The target was the flagellar assembly factor FliW from Pseudomonadota.

Target sequence: MSDIMPRNSGAFYFPQGMIGFGGAHEFGLIYEGVGKIACLQSIDHPEAAFLLTPWDESRLGPQPELNREQIQCIDAEDAESVLWMLVLNPFADKQWVTANLKAPVAVNTEKRIGLQCIRSEPELDLRFHWMPQPA

Starting nanobody, numbered sequentially along the chain: QVQLVESGGGLVQAGGSLRLSCAASGSILRAARTGWYRQAPGKQRELVAAIYLGTIITYADSVKGRFTLSRDNAKNTVYLQMNSLKPEDTAVYYCNVFPLTRYWGQGTQVTVSS

Folding the sequences together gives this model.
């Protein structure tokens, strides 16, 4: 696997940005498989940086489905090209790295377009205990 | 643009230890991922260890328990402590700081003799 480098190296485009960073549209995405941690960082807005982990169906059940508007937004006619990921927060809890189940990220890996998708289900956990904080 | 200089490599007998350093010319505090990679002759470059947002550390399975990644933010330096070295750890080792660097440096050679 190779790093996805910013500028001139095939950035991922987020038409709506990320929550809190709606004006940040170009991101570098690194996912190397080791430890199942991905990193997404804006090219022009360095404070917009996020840790991601792939959706884990054994823990969470089936991955979300894109609705029609979302399919069009990331050009996702072929569902096999879509990778669902959770945003991790290592800062909100002393004992746990938490995952936001309410607003996962869908990425079209072939077209390099991503979207943070706010789910409609009630009472989804914004701070699901994902893994222990590292020692 | 932040410049990185790898150092600390050398020749060591199997079972020995080395500590690699990656000195940055500027702040690495904004780095989303800081990592060490290695490339042996004829092989692809592979991730050895990474720290994400200064918090989560991951290691390749082949080095877990033997290698320890650490970071000194005041010195803008990342370290890789390598213990219990094996001949298969022989490679050129590189550091990279996403997204602050776009290029691989010259790396530092580690050679582990049997």
């Amino acid at each position: 696997m190779s790093d996805i480098m910013p500028r001139n190296s095939g950035a991922f485009y987020f038409p709506q940005g990320m929550i809190g960073f709606g004006g940040a549209h170009e991101f570098g995405l690194i996912y190397e498989g080791v430890g199942k941690i991905a990193c997404l960082q804006s090219i022009d807005h360095p404070e917009a940086a996020f840790l991601l982990t792939p959706w884990d169906e054994s823990r969470l059940g089936p991955q979300p489905e894109l609705n029609r508007e979302q399919i069009q937004c990331i050009d996702a006619e072929d569902a096999e090209s879509v990778l669902w990921m959770l945003v991790l927060n290592p800062f909100a809890d002393k004992q746990w790295v938490t995952a936001n189940l309410k607003a996962p990220v869908a990425v079209n890996t072939e077209k390099r377009i991503g979207l943070q998708c706010i789910r409609s289900e009630p009472e989804l956990d914004l701070r699901f205990h994902w893994m222990p904080q590292p020692a | 643009q932040v410049q990185l200089v790898e150092s600390g490599g050398g020749l060591v007998q199997a079972g020995g230890s080395l500590r690699l350093s990656c000195a940055a010319s500027g702040s690495i505090l904004r780095a989303a991922r800081t990592g060490w990679y290695r490339q042996a002759p004829g092989k692809q470059r592979e991730l050895v260890a990474a720290i994400y947002l200064g918090t989560i550390i991951t290691y390749a399975d082949s080095v877990k328990g033997r290698f320890t990644l650490s970071r000194d933010n005041a010195k803008n330096t990342v370290y890789l402590q390598m213990n219990s070295l094996k001949p298969e750890d022989t490679a050129v080792y590189y550091c990279n700081v996403f997204p602050l660097t776009r290029y691989w440096g010259q790396g530092t050679q580690v050679t582990v003799s049997s």

All structures and changes in binding described here were computed, not measured.

The first design made the nanobody substitutions p.Arg33Lys, p.Ile56Val and p.Phe98Tyr. Arg33 had formed a salt bridge with FliW Glu32, Ile56 had touched FliW Leu51 and Val97, and Phe98 had rested against FliW Gly28, Ile30 and Cys39. The modelled interaction got much weaker. No reliable pose emerged to show which of these conservative changes mattered, and the starting nanobody remained the parent.

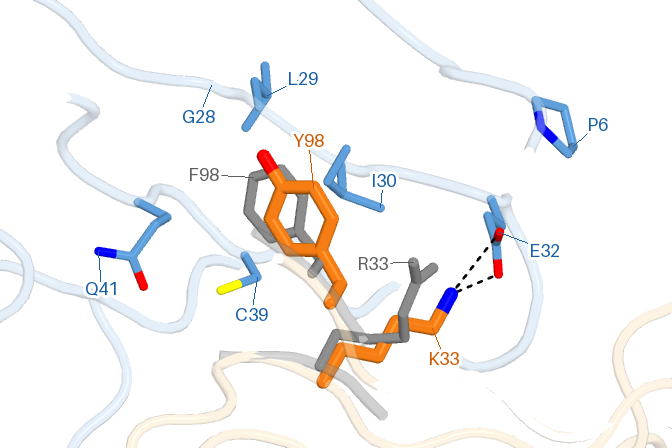
Substitutions p.Phe98Tyr and p.Arg33Lys near FliW Ile30, Glu32 and Cys39, with old side chains gray, new ones orange and target residues blue. Throughout, dashed lines are the polar contacts of just the one model drawn; the text follows the consensus of the predictions, so the two can differ.

The next design combined p.Arg33Lys with p.Leu53Trp and p.Pro99Val, whose original residues had contacted FliW Glu32, Leu51 and Gln41, respectively. This was expected to hurt greatly, and the binder could not be placed with confidence. Lysine may have been a poor stand-in for arginine's broad charged group, but it was never tested alone.

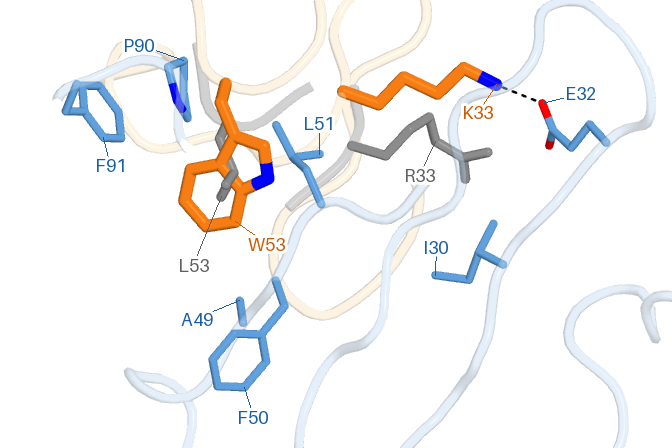
Substitutions p.Leu53Trp and p.Arg33Lys near FliW Glu32, Leu51 and Phe91.

In p.Arg30Met with p.Tyr52Leu, the arginine had made a backbone hydrogen bond to FliW Gln41, and the tyrosine had covered FliW Ile37, Cys39 and Leu51. The modelled interaction weakened sharply. The pose was uncertain, though leucine might have covered that nonpolar patch less fully than a ring.

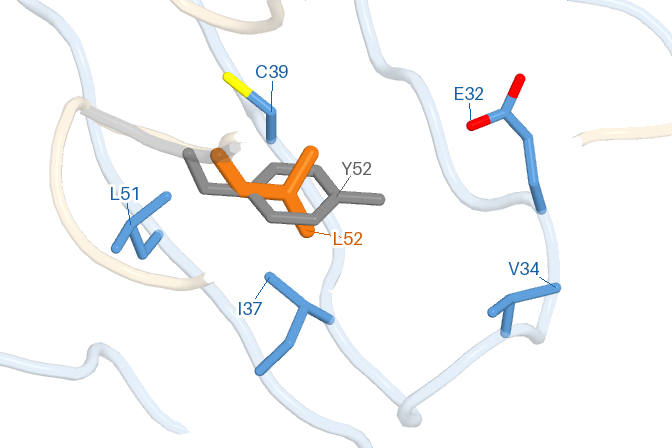
Substitution p.Tyr52Leu, overlaid on the parent's pose, near FliW Ile37, Cys39 and Leu51.

Another design carried p.Tyr52Asp, p.Ile56Val and p.Tyr103Gly. The binder's Tyr52 and Ile56 had both touched FliW Leu51, while its Tyr103 had no steady partner. The set was expected to hurt badly and gave no dependable pose. Burying aspartate's charge against nonpolar side chains was one plausible cost.

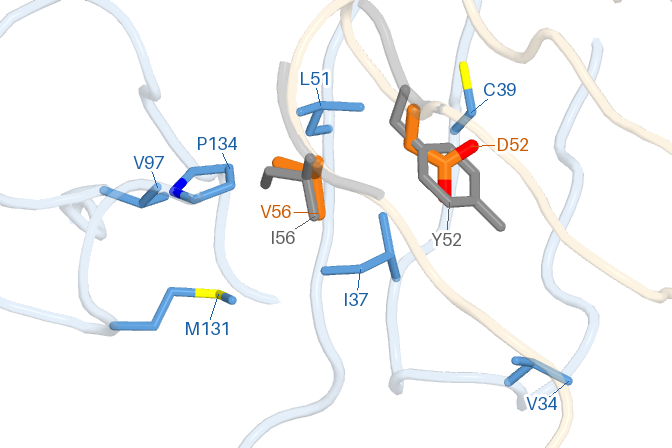
Substitutions p.Ile56Val and p.Tyr52Asp, overlaid on the parent's pose, near FliW Ile37, Leu51 and Val97.

Next came p.Thr55Tyr, p.Ile56Arg and p.Pro99Leu. The threonine had lain against FliW Pro90 and Phe91, the isoleucine against its Leu51 and Val97, and the proline against its Gln41. A far weaker modelled interaction followed, with no clear placement. Arginine's charge may have suited its nonpolar surroundings poorly.

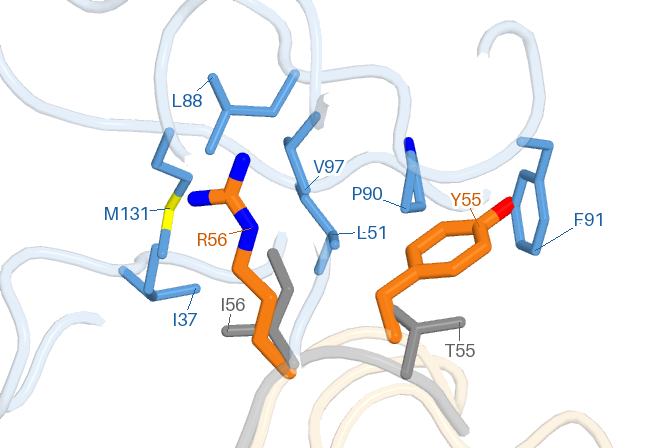
Substitutions p.Ile56Arg and p.Thr55Tyr, overlaid on the parent's pose, near FliW Pro90, Phe91 and Val97.

The substitutions p.Thr58Glu, p.Leu100Gly and p.Arg102Gln came together. Thr58 had grazed FliW Val34, Gly35 and Ile37, Leu100 had lacked steady contact, and Arg102 had brushed FliW Met5. The modelled interaction got much stronger, and this design became the parent.

The new Glu58 packed against FliW Ile37, Gln102 met FliW Met5 and Ile30, and Gly100 skimmed FliW Gly28, Gln41 and Ile43. Meanwhile, binder Tyr37, Leu47 and Pro99 lost their packing against target Glu32, Val34 and Gln41, respectively. Removing bulk and positive charge may have let the CDR3 loop, which holds positions 100 and 102, settle better, but no single substitution could be credited.

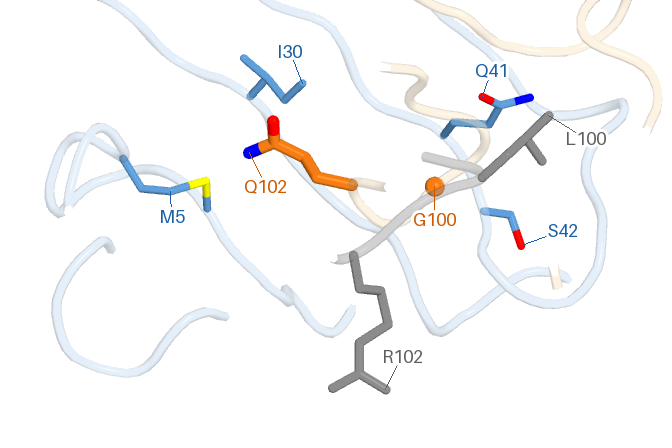
Substitutions p.Arg102Gln and p.Leu100Gly near FliW Met5, Ile30 and Gln41, with the old binder overlaid on the new pose.

This parent then received p.Arg30Phe and p.Ile56Asn. Its Arg30 retained the backbone hydrogen bond to FliW Gln41, and its Ile56 now sat among FliW Ile37, Pro90, Val97, Met131 and Pro134. The pair was expected to hurt severely. No trustworthy pose resulted, but asparagine's amide would probably have found few hydrogen-bond partners there.

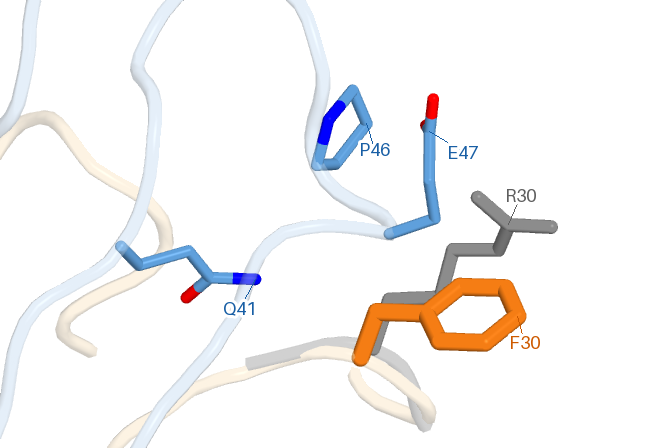
Substitution p.Arg30Phe, overlaid on the parent's pose, near FliW Gln41, Pro46 and Glu47.

A further design introduced p.Glu58Leu, p.Phe98Leu and p.Gln102Glu. Glu58 had touched FliW Ile37, Phe98 had covered FliW Gly28, Leu29, Ile30 and Cys39, and Gln102 had met FliW Met5 and Ile30. The modelled interaction became far weaker. Leu58 added contact with FliW Gly35, but Leu98 lost FliW Gly28 and Leu29, and Glu102 lost FliW Met5. Thinner CDR3 packing was a likely contributor.

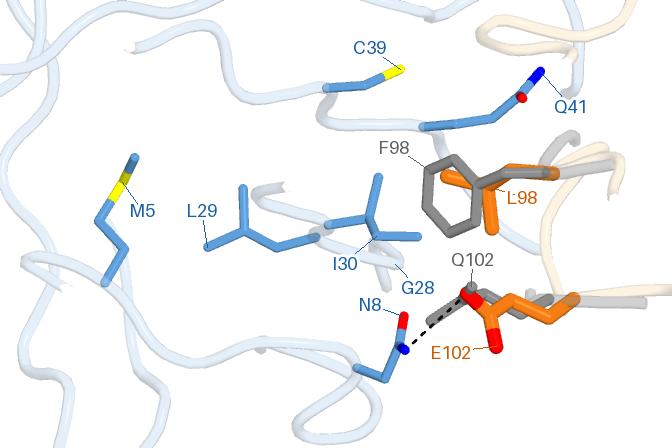
Substitutions p.Phe98Leu and p.Gln102Glu near FliW Met5, Gly28, Ile30 and Cys39.

With p.Ile56Thr, p.Pro99Ile and p.Gly100Asp, the changes fell on the isoleucine beside FliW Val97 and Met131 and on loop residues that had brushed FliW Gln41. They were expected to hurt considerably. The binder's position was unresolved, leaving lost nonpolar packing and an altered loop shape as possible causes.

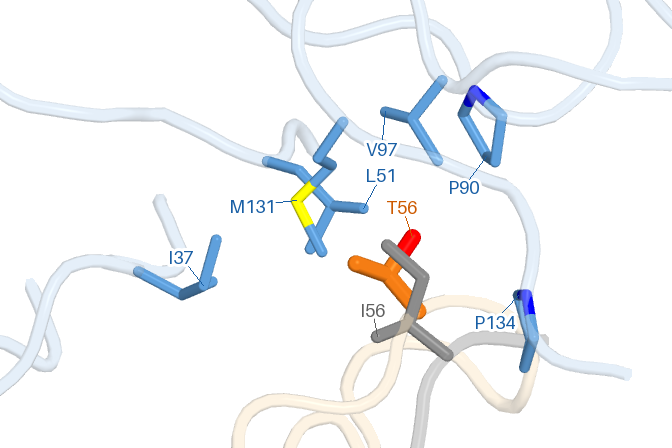
Substitution p.Ile56Thr near FliW Val97, Met131 and Pro134.

The pair p.Pro99Arg and p.Gly100Arg replaced a proline lightly touching FliW Gln41 and Ser42 and a glycine skimming its Gly28, Gln41 and Ile43. The modelled interaction weakened greatly. Arg99 only grazed FliW Gln41, while Arg100 made a backbone hydrogen bond to it and packed against FliW Pro46. However, binder Ala32 lost its own backbone bond to that glutamine, so the new contacts may have displaced a more useful one.

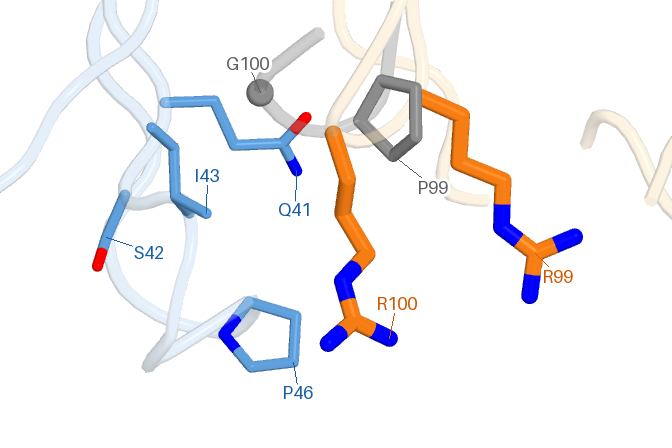
Substitutions p.Gly100Arg and p.Pro99Arg near FliW Gln41, Ser42 and Pro46.

Then p.Tyr52Phe, p.Ile56Asn and p.Phe98Ser altered residues that had packed around FliW Leu51, Val97 and Ile30, respectively. The combination was expected to hurt a great deal, and no convincing pose was found. Polar residues at binder positions 56 and 98 probably sacrificed hydrophobic contact, while the effect of losing the tyrosine hydroxyl could not be separated out.

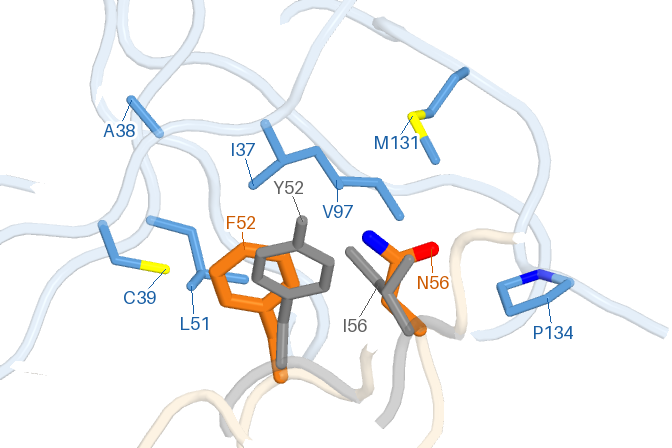
Substitutions p.Ile56Asn and p.Tyr52Phe, overlaid on the parent's pose, near FliW Ile37, Leu51 and Val97.

The following design had p.Arg30Met, p.Ala31Ser and p.Thr55Ile. Arg30 had made its backbone bond to FliW Gln41, which the alanine grazed, and Thr55 had rested on FliW Pro90 and Phe91. The modelled interaction came out much weaker. Binder Ser31 and Ile55 kept their predecessors' contacts, but Met30 merely brushed FliW Gln41 and Pro46. The missing hydrogen bond was a plausible cause.

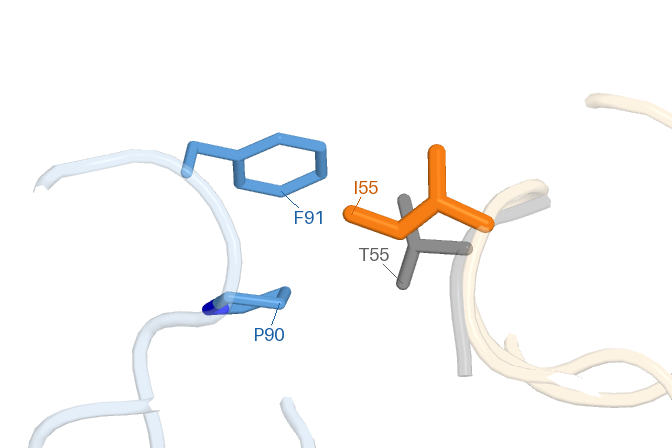
Substitution p.Thr55Ile beside FliW Pro90 and Phe91.

In p.Phe98Val with p.Gln102Thr, the ring had covered FliW Gly28 through Ile30 and Cys39, and the glutamine had touched its Met5 and Ile30. These substitutions were expected to hurt substantially. Val98 retained only FliW Ile30, and the threonine had no steady contact. The pose shifted, and binder Arg30 and Ala32 lost their backbone bonds to FliW Gln41, suggesting that CDR3 packing had helped hold CDR1 in place.

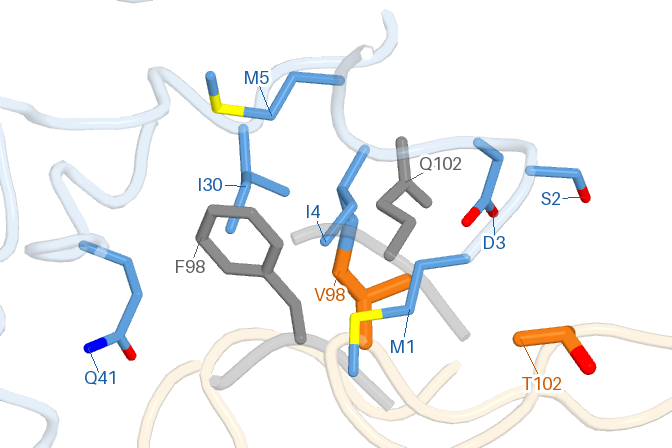
Substitutions p.Phe98Val and p.Gln102Thr near FliW Met5, Ile30 and Gln41.

Another design joined p.Ala32Met, p.Thr55Ile and p.Pro99Thr. Ala32 had nestled against FliW Cys39 and Gln41, Thr55 had touched FliW Pro90 and Phe91, and Pro99 had grazed FliW Gln41 and Ser42. The modelled interaction grew far weaker, with no settled pose. Methionine may have been too large for the alanine's space.

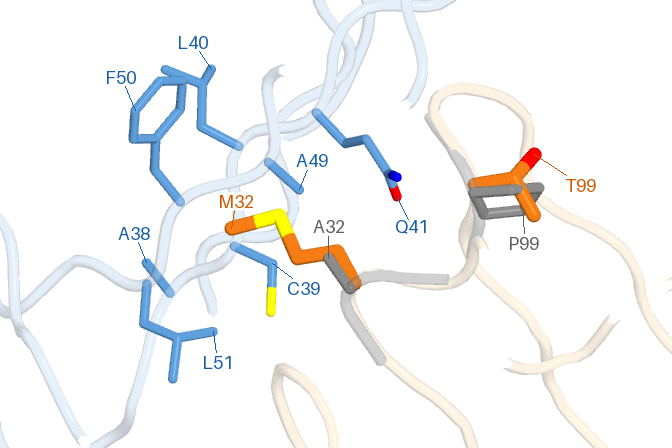
Substitutions p.Ala32Met and p.Pro99Thr, overlaid on the parent's pose, near FliW Cys39, Gln41 and Ala49.

The pair p.Ile56Leu and p.Thr101Arg changed the isoleucine among FliW Ile37, Pro90, Val97, Met131 and Pro134, and a threonine without steady contact. This was expected to help, and both substitutions were kept. Leu56 packed against FliW Val97, Met131 and Pro134, Arg101 brushed FliW Ile43, and binder Leu53 gained packing against FliW Ala49 and Pro90. Leucine may have reseated the CDR2 loop while keeping it nonpolar, although neither substitution was isolated.

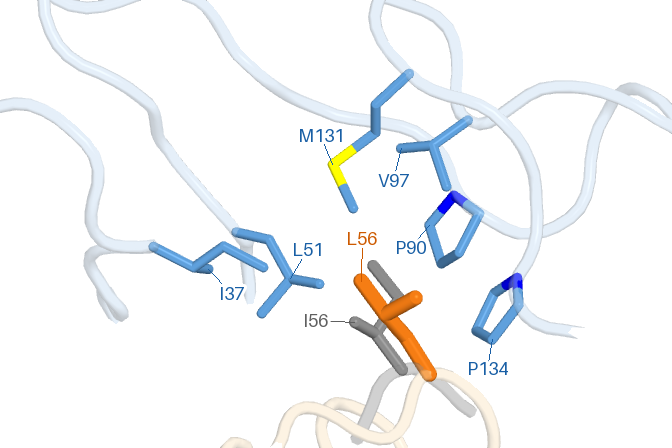
Substitution p.Ile56Leu near FliW Val97, Met131 and Pro134.

That design was the best overall, with a modelled interaction far stronger than the starting nanobody's and a confidently predicted interface. It carried p.Ile56Leu, p.Thr58Glu, p.Leu100Gly, p.Thr101Arg and p.Arg102Gln.

Final sequence: QVQLVESGGGLVQAGGSLRLSCAASGSILRAARTGWYRQAPGKQRELVAAIYLGTLIEYADSVKGRFTLSRDNAKNTVYLQMNSLKPEDTAVYYCNVFPGRQYWGQGTQVTVSS

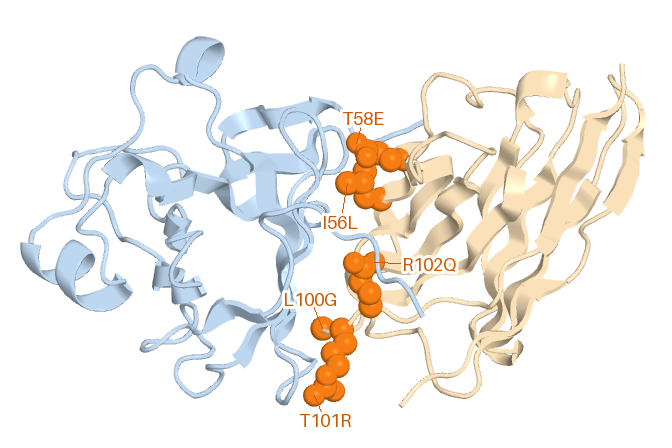
The whole final complex, with FliW pale blue, the nanobody pale orange and side chains that differ from the start as orange spheres.

The predictions favored a binder that covered FliW's nonpolar surface with aromatic rings at positions 52 and 98, around target Ile30, Ile37, Cys39 and Leu51. Beside these, they favored binder Leu53 and Thr55 near target Pro90 and Phe91, and leucine or isoleucine at binder position 56. Polar anchoring came from binder Arg30 and a small Ala32, with backbone bonds to target Gln41, and from binder Arg33 and Tyr37, paired with target Glu32. In the final model, the binder's Arg30 also formed a salt bridge with target Glu47. Binder Glu58, Gly100 and Gln102 were favored as a set.

The predictions disfavored designs that shrank either ring, put polar or charged side chains at 56, added bulk at 32 or 100, or replaced the binder's Arg30, Arg33 or Pro99. Because substitutions always came in groups, each of these single-position preferences remained an inference.